# An antibody Fv against a Thioalkalivibrio helix-turn-helix regulator

Target, a helix-turn-helix transcriptional regulator from Thioalkalivibrio: MPDNVQDPVYLSERDIARRYGVHPKTPWYWLKSSDFPEPVRLGPRCTRWRLEDLQAWEARRAGGTE

Starting Fv, with heavy (H:) and light (L:) chains each numbered sequentially: VH: EVQLVESGGGLVQPGGSLRLSCAASGFIFSDENIHWVRQAPGKGLEWVAVVFPKNGKANYADSVKGRFTISADTSKNTAYLQMNSLRAEDTAVYYCSRDPFLHPFLLDYWGQGTLVTVSS VL: DIQMTQSPSSLSASVGDRVTITCRASQDDSIWSAWYQQKPGKAPKLLIYSADKLQSGVPSRFSGSRSGTDFTLTISSLQPEDFATYYCQQIDFSRVTSTFGQGTKVEIK

Backbone model:
């Protein structure tokens, strides 16, 4: 059953920077300038993005069928 | 080919108003951001404003806040700069420029500019 | 508020010289900076982005570097077409604003 259970994947601003090849502060600019997904606050000073939300956003930008 | 073309510059008296246009082509207008940068005669570059066509939000330099309004019309692929309460120090060549999505505030394409002269 | 101090304000150099222009930011909160070239009567042109990355179509004699809040543009062997004014730029991501240095005029002598 381990292959059928998935934990949510959360990305930091540094993880996003690596994923898209951008400056680590770029996600905060994209929040203000576009429909970039809102992060979730997991705790004090712990703000992250859900991978699922990033993937949906990527599909919308590619002009995909989502 | 990416092109940005400014228009609407001219001579205006202090306290007057003027509207500049920036017609864009060669890219998806709603995907990128449009800036205005000005240059007074013999002086350096001064950033003025940005508009985000995706959501219509904008931001301004302190020197123009409350007097200038930047906007975008995605149906016309055009950004505008509405300048009110003009002063002599607003005399400059006004450039529009594009900031590409992956490199925020990096102004990779520029128009040729339009001259605004504020004089009695 | 990020403030930029660019130096020198002007310089004269001979063809073939190595030219160095420096820009200092008032804060160490960004590694995102750019350099622009402006020739008389023309719009500015992006040369260097992300402190050290060369824009497409820009000759390899141009390079950029960063040390803390100090950013440097270098022209390794000055050419006659490099007569221009050069501007550095820095971004304040939290205020969503940008600031240019005051410019460096490079004269060929």
């Amino acid at each position: 059953m381990p292959d059928n259970v998935q934990d949510p994947v959360y990305l930091s601003e540094r993880d996003i920077a690596r994923r898209y090849g951008v400056h680590p502060k770029t996600p905060w600019y994209w929040l203000k300038s576009s429909d970039f997904p809102e992060p979730v606050r997991l705790g004090p000073r712990c703000t992250r993005w859900r991978l699922e939300d990033l993937q949906a956003w990527e599909a919308r930008r590619a002009g995909g069928t989502e | 080919e990416v092109q940005l073309v400014e228009s609407g510059g001219g001579l205006v008296q202090p306290g007057g108003s003027l509207r500049l246009s920036c017609a864009a082509s060669g890219f998806i207008f709603s995907d990128e951001n449009i800036h205005w940068v000005r240059q007074a005669p013999g002086k350096g570059l001064e950033w003025v404003a940005v508009v985000f066509p995706k959501n219509g939000k904008a931001n301004y330099a302190d020197s123009v806040k409350g007097r200038f309004t930047i906007s975008a019309d995605t149906s016309k692929n055009t950004a505008y700069l509405q300048m009110n309460s003009l002063r002599a120090e607003d005399t400059a060549v006004y450039y529009c420029s594009r900031d590409p999505f992956l490199h925020p505030f990096l102004l990779d394409y520029w128009g040729q500019g339009t001259l605004v002269t504020v004089s009695s | 508020d990020i403030q930029m101090t660019q130096s020198p304000s002007s310089l004269s150099a001979s063809v073939g010289d190595r030219v160095t222009i420096t820009c200092r930011a008032s804060q160490d909160d960004s590694i995102w900076s750019a350099w622009y070239q402006q020739k008389p009567g023309k719009a500015p042109k992006l040369l260097i982005y992300s402190a050290d990355k060369l824009q497409s179509g820009v000759p390899s004699r141009f390079s950029g570097s960063r040390s803390g809040t100090d950013f440097t543009l270098t022209i390794s062997s000055l050419q006659p077409e490099d007569f221009a004014t050069y501007y550095c730029q820095q971004i304040d991501f939290s205020r969503v604003t940008s600031t240019f240095g005051q410019g460096t005029k490079v004269e060929i002598k």

All structures and binding outcomes here come from computational predictions, and none has been checked by experiment.

## CDR-L1 and CDR-H3

Design 1 carries L:p.Asp29Ser, and computed binding stays about level. Neither aspartate nor serine holds a steady contact with the target, so removing the charge appears to cost little. The starting Fv remains the current lead.

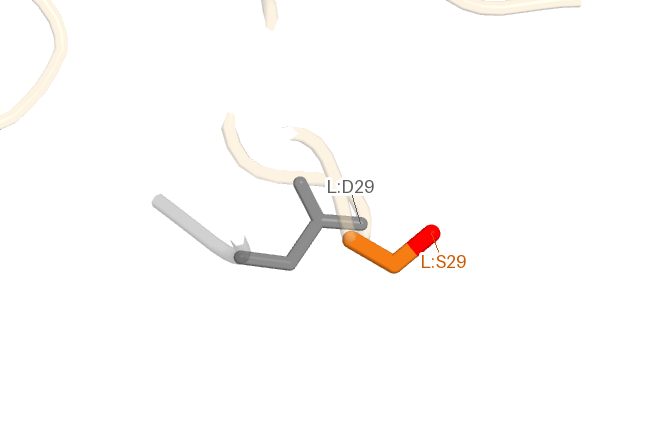
L:p.Asp29Ser, with the old binder overlaid on the new pose and no target residue near enough to draw; close-ups show old side chains in gray, new ones in orange and target residues in blue. Only one of the repeated predictions is pictured each time, with dashes for its possible hydrogen bonds; a bond that most other predictions lack is treated as absent in the text.

Design 2 pairs H:p.Leu102Ile with L:p.Ser94Arg and is predicted to bind about as well as the current lead. Leucine lies against target Val22 and Trp30, whereas isoleucine reaches only Val22. L:Arg94 loses serine's backbone hydrogen bond to target Lys32 and brings a positive charge near target Lys25. H:Phe101 gains contact with target Ser34, which may offset these apparent costs. Neither mutation is kept.

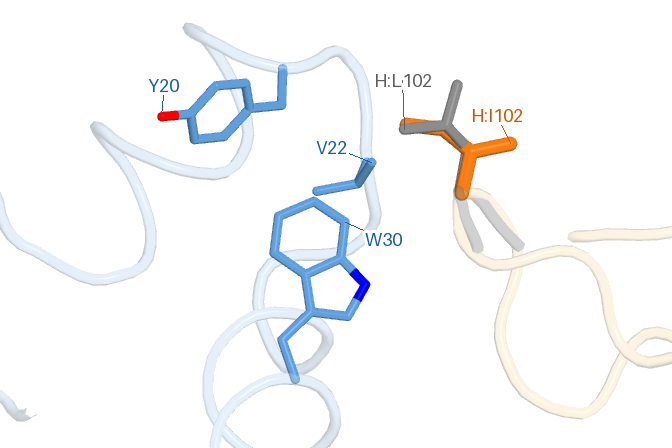
H:p.Leu102Ile beside target Tyr20, Val22 and Trp30.

Design 3 combines H:p.Phe101Trp, L:p.Asp29Ala and L:p.Val96Ser. Predicted affinity decreases, and all are dropped. In the current lead, H:Phe101 sits against target Trp30, Trp57 and Arg61, with a backbone hydrogen bond to Trp30, while L:Val96 rests on target Tyr29 and Lys32. The mutant has no reliable pose to compare. Tryptophan may be too bulky or serine too small and polar; L:Asp29 has no steady contact to lose.

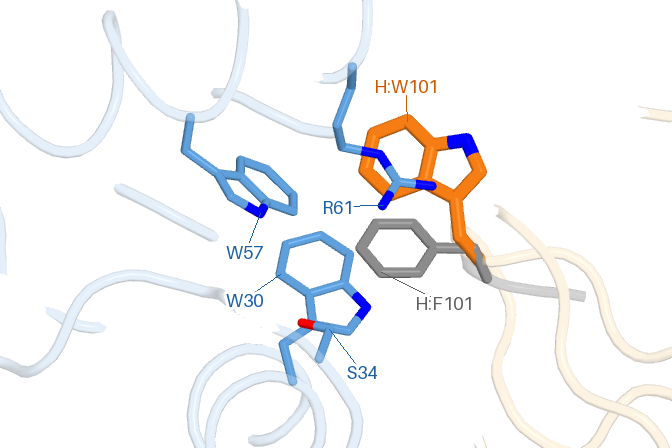
H:p.Phe101Trp with target Trp30, Ser34, Trp57 and Arg61.

## CDR-L3, CDR-H2 and CDR-L1

Design 4 introduces L:p.Phe93Leu and L:p.Val96Ile, and computed binding goes up. L:Phe93 contacts target His23 and Lys25; leucine keeps Lys25 and trades His23 for Tyr29. L:Ile96 retains valine's partners, target Tyr29 and Lys32. Both aliphatic side chains now meet the tyrosine ring, plausibly giving a closer nonpolar fit. This becomes the current lead.

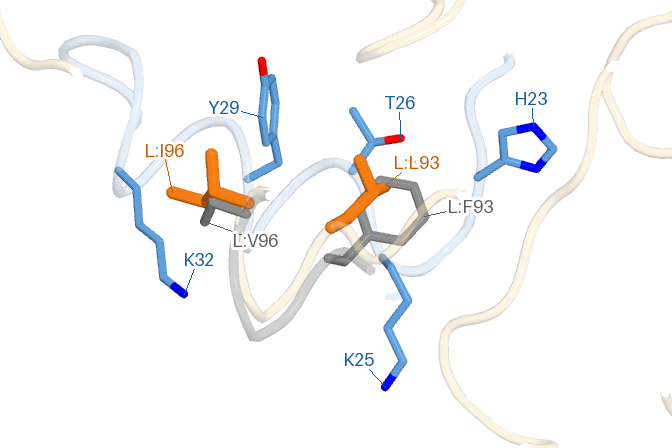
L:p.Phe93Leu and L:p.Val96Ile with target His23, Lys25, Thr26, Tyr29 and Lys32.

Design 5, with H:p.Phe52His, H:p.Asn55Lys and L:p.Trp32Tyr, is predicted to bind better. L:Tyr32 preserves tryptophan's packing on target His23 and adds hydrogen bonds to that residue's backbone and to target Thr26. H:His52 leaves target Tyr29 and Lys32, keeps Ser33 and picks up Ser34. H:Lys55 gives up asparagine's bond to the target Lys32 backbone and lies against target Asp35.

Nearby, H:Asn33 switches its hydrogen bond from target Tyr29 to the Ser33 backbone, and H:Lys57 bonds to the target Leu31 backbone. With so much rearranged, no single mutation can take the credit. All three pass into the current lead.

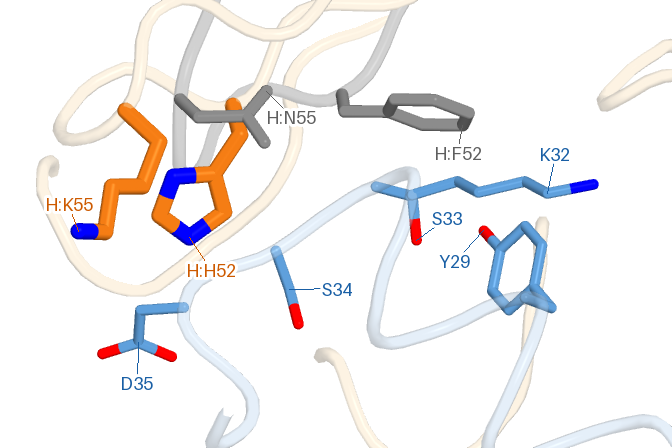
H:p.Phe52His and H:p.Asn55Lys with target Tyr29, Lys32, Ser33, Ser34 and Asp35.

In design 6, H:p.Lys57Tyr comes with L:p.Ile31Leu, and the pair is predicted to be harmful. H:Lys57 hydrogen-bonds to the backbone at target Leu31 and Ser34. Tyrosine only packs, against target Lys32 and Ser33, and H:Lys55 moves from target Asp35 to the Leu31 backbone. L:Leu31 keeps isoleucine's contact with target His23 and adds Val22. The CDR-H2 disruption seems the likelier cost, since lysine suits the exposed carbonyls at a helix end. The current lead stands.

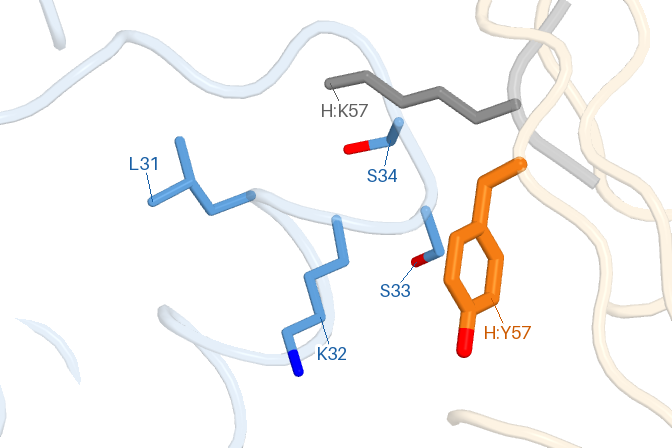
H:p.Lys57Tyr with target Leu31, Lys32, Ser33 and Ser34.

With L:p.Ser30Asp alone in design 7, computed binding goes down. Serine has no steady partner, while aspartate forms a salt bridge with target Lys25. Elsewhere, however, H:His52 shifts from target Ser34 to Tyr29, and H:Asn33 loses its bond to the target Ser33 backbone. An exposed ion pair may be worth too little to pay for that shift. L:Ser30 stays.

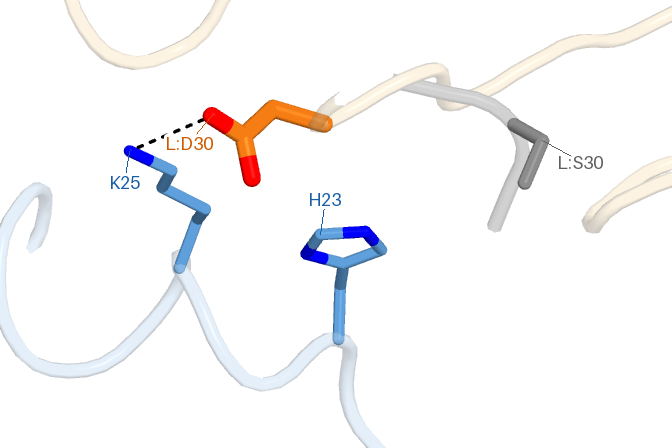
L:p.Ser30Asp near target His23 and Lys25, with the old binder overlaid on the new pose.

## CDR-H1 and the target's Tyr29 face

Design 8 makes the single mutation H:p.Asn33Tyr, and predicted affinity increases. Asparagine offers a hydrogen bond to the target Ser33 backbone. Tyrosine also bonds to Ser33, and its ring packs against both Ser33 and target Tyr29, so it probably fills space while still satisfying a polar partner. H:Asp31 gains contact with target Arg61, as does H:Pro104 with target Thr26. This design takes over as the current lead.

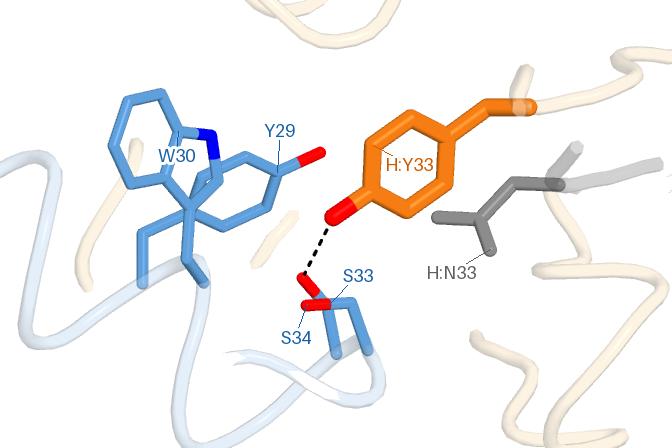
H:p.Asn33Tyr with target Tyr29, Trp30, Ser33 and Ser34.

L:p.Ile96Val, the reversion in design 9, is predicted to be harmless. Valine stays on target Tyr29 but no longer reaches Lys32. Either branched side chain seems adequate, which suggests that L:Leu93 supplies more of the gain in design 4, although the surroundings have since changed. The current lead keeps L:Ile96.

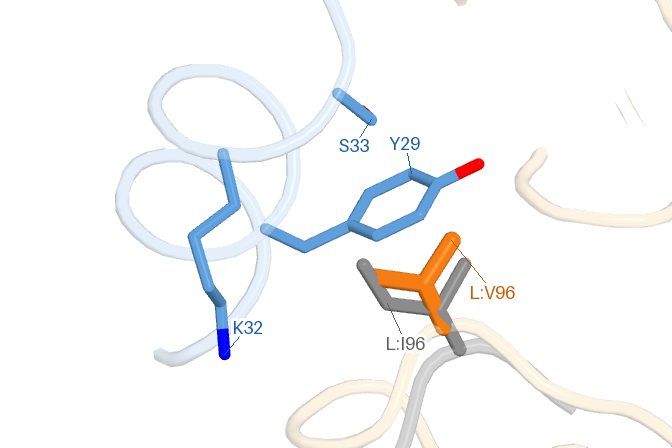
L:p.Ile96Val with target Tyr29, Lys32 and Ser33.

Design 10 groups H:p.Ile28Gln, H:p.Tyr33Asn and H:p.Phe105Leu, and is predicted to bind worse. H:Asn33 bonds to the target Ser33 backbone without replacing the ring's packing, and H:Leu105 loses phenylalanine's contact with target Tyr29. H:Gln28 merely grazes target Gly64, where isoleucine has no steady contact. Stripping aromatic cover from target Tyr29 is a plausible cause, even though L:Ile91 now touches it. None of the mutations is kept.

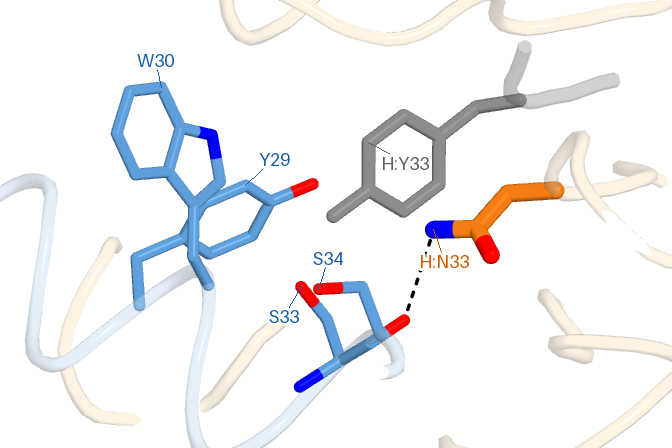
H:p.Tyr33Asn with target Tyr29, Trp30, Ser33 and Ser34.

For design 11, carrying H:p.Tyr33Asn, H:p.Phe101Pro and L:p.Ser94Asp, computed binding goes down. H:Tyr33's packing is lost again. Proline retains contact with target Arg61 but gives up H:Phe101's contacts with target Trp30, Ser34 and Trp57. The backbone bond to Trp30 also goes, consistent with proline having no amide hydrogen. L:Asp94 keeps serine's backbone bond to target Lys32 and adds a salt bridge to Lys25, apparently too little to compensate. The current lead is unchanged.

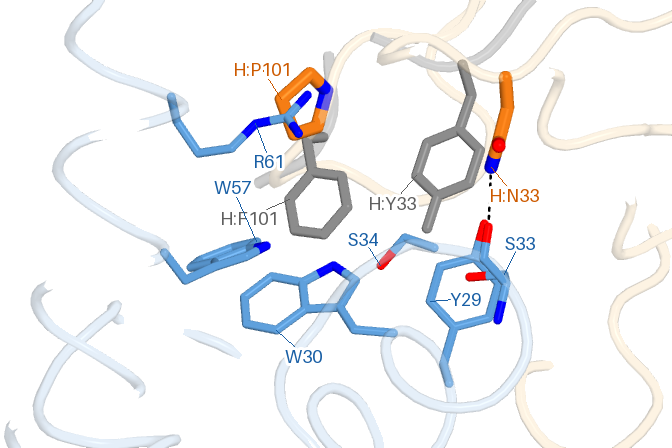
H:p.Phe101Pro and H:p.Tyr33Asn with target Tyr29, Trp30, Ser33, Ser34, Trp57 and Arg61.

## The two ends of the target helix

Design 12 joins H:p.Lys57Asn to L:p.Tyr32Glu, and predicted affinity decreases sharply. The shorter H:Asn57 bonds to the target Lys32 backbone in place of Leu31 and Ser34. L:Glu32 only brushes target His23, losing tyrosine's close packing and its bonds to His23 and Thr26. The grip appears to loosen at both ends of the helix at once, so the cost cannot be apportioned. Both mutations are discarded.

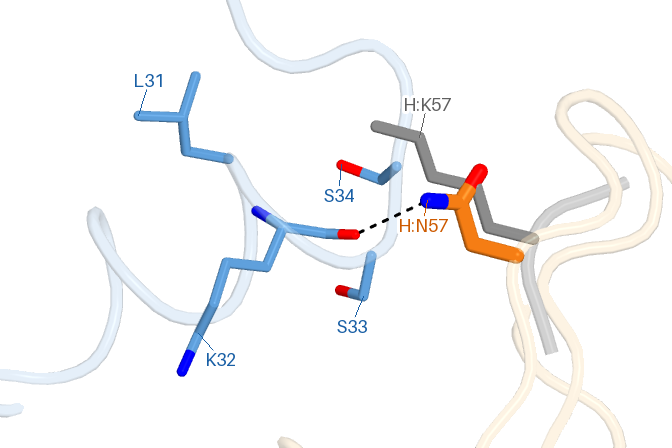
H:p.Lys57Asn with target Leu31, Lys32, Ser33 and Ser34.

Design 13 tries L:p.Asp29Tyr, with essentially no change in computed binding. Aspartate makes only glancing contact with target Lys25, and tyrosine finds no steady partner. As with serine in design 1, this peripheral position seems indifferent to its side chain. L:Asp29 remains in the current lead.

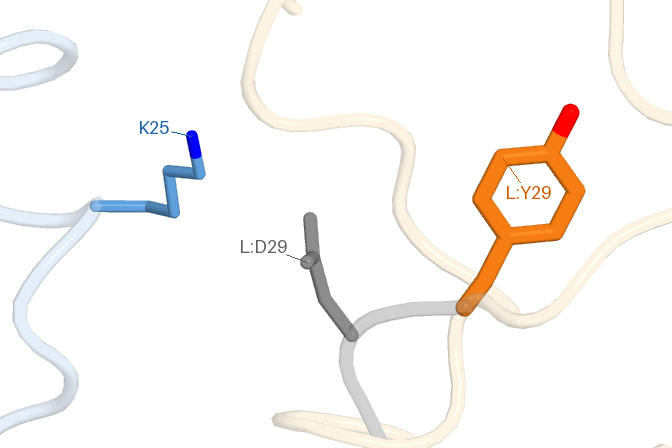
L:p.Asp29Tyr near target Lys25.

Design 14 reverts a CDR-H2 position with H:p.His52Phe, which is predicted to be helpful. Both rings lie against target Ser34 and Asp35, so their direct contacts do not explain the gain. H:Lys54 no longer sits near the like-charged target Arg60, which may contribute. The result also suggests that histidine may have been a passenger in design 5. Phenylalanine enters the current lead.

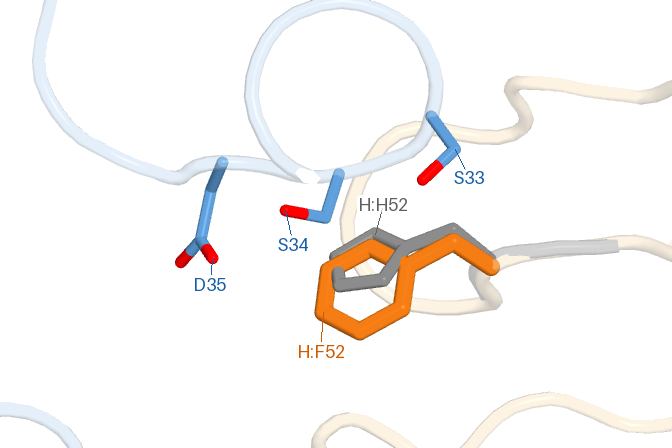
H:p.His52Phe with target Ser33, Ser34 and Asp35.

Design 15 combines H:p.Tyr33Asn, H:p.Phe52Leu and L:p.Leu93Gln, and is predicted to bind far worse. The replaced residues pack against target Tyr29 and Ser33 (H:Tyr33), Ser34 and Asp35 (H:Phe52), and Lys25 and Tyr29 (L:Leu93). No dependable pose emerges, so the new contacts are unknown. Removing two rings and making a nonpolar contact polar may weaken too much of the interface together. The mutations are dropped.

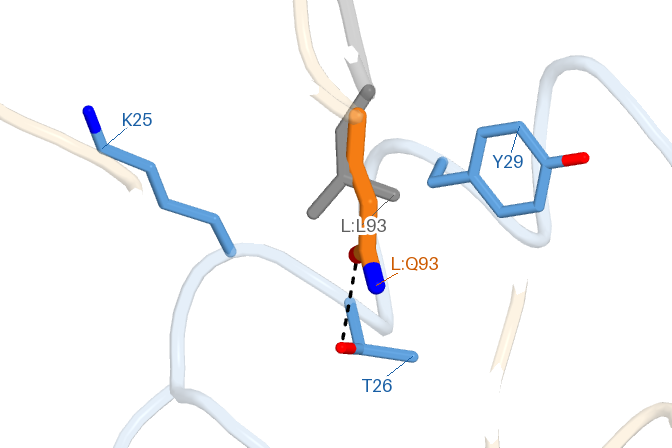
L:p.Leu93Gln with target Lys25, Thr26 and Tyr29.

## The whole interface

Design 14 is the best overall, with a confidently modelled interface and far better predicted binding than the start. It carries H:p.Asn33Tyr, H:p.Asn55Lys, L:p.Trp32Tyr, L:p.Phe93Leu and L:p.Val96Ile.

Its sequence: VH: EVQLVESGGGLVQPGGSLRLSCAASGFIFSDEYIHWVRQAPGKGLEWVAVVFPKKGKANYADSVKGRFTISADTSKNTAYLQMNSLRAEDTAVYYCSRDPFLHPFLLDYWGQGTLVTVSS VL: DIQMTQSPSSLSASVGDRVTITCRASQDDSIYSAWYQQKPGKAPKLLIYSADKLQSGVPSRFSGSRSGTDFTLTISSLQPEDFATYYCQQIDLSRITSTFGQGTKVEIK

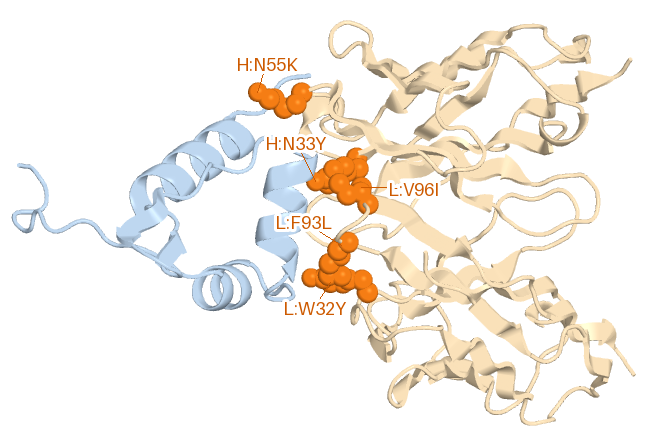
The whole final complex, with the target in pale blue, the binder in pale orange and side chains that differ from the start as orange spheres.

The predictions favor surrounding target Tyr29 with aromatic and aliphatic side chains: H:Tyr33, H:Pro104, H:Phe105, L:Leu93 and either isoleucine or valine at L:96. H:Phe101 covers target Trp30, Trp57 and Arg61, with H:Leu102 also on Trp30.

At one end of the helix, the favored designs use L:Tyr32, a ring that can also hydrogen-bond, against target His23 and Thr26. At the other, they place H:Phe52 on target Ser34 and Asp35, H:Lys54 and H:Lys55 beside Asp35, and H:Lys57 within reach of the Leu31 and Ser34 backbone. The clearest individual support is for H:Tyr33 and H:Phe52, whose gains are seen in isolation.

The predictions discourage trading these rings for smaller or more polar residues, or replacing H:Phe101 or H:Lys57, though most of that evidence comes from combined mutations. Adding salt bridges to target Lys25 yields no improved design. Even L:Asp29, which pairs with it in the final model, appears replaceable. Overall, the modelled target rewards close packing along its helix, secured by hydrogen bonds at both ends.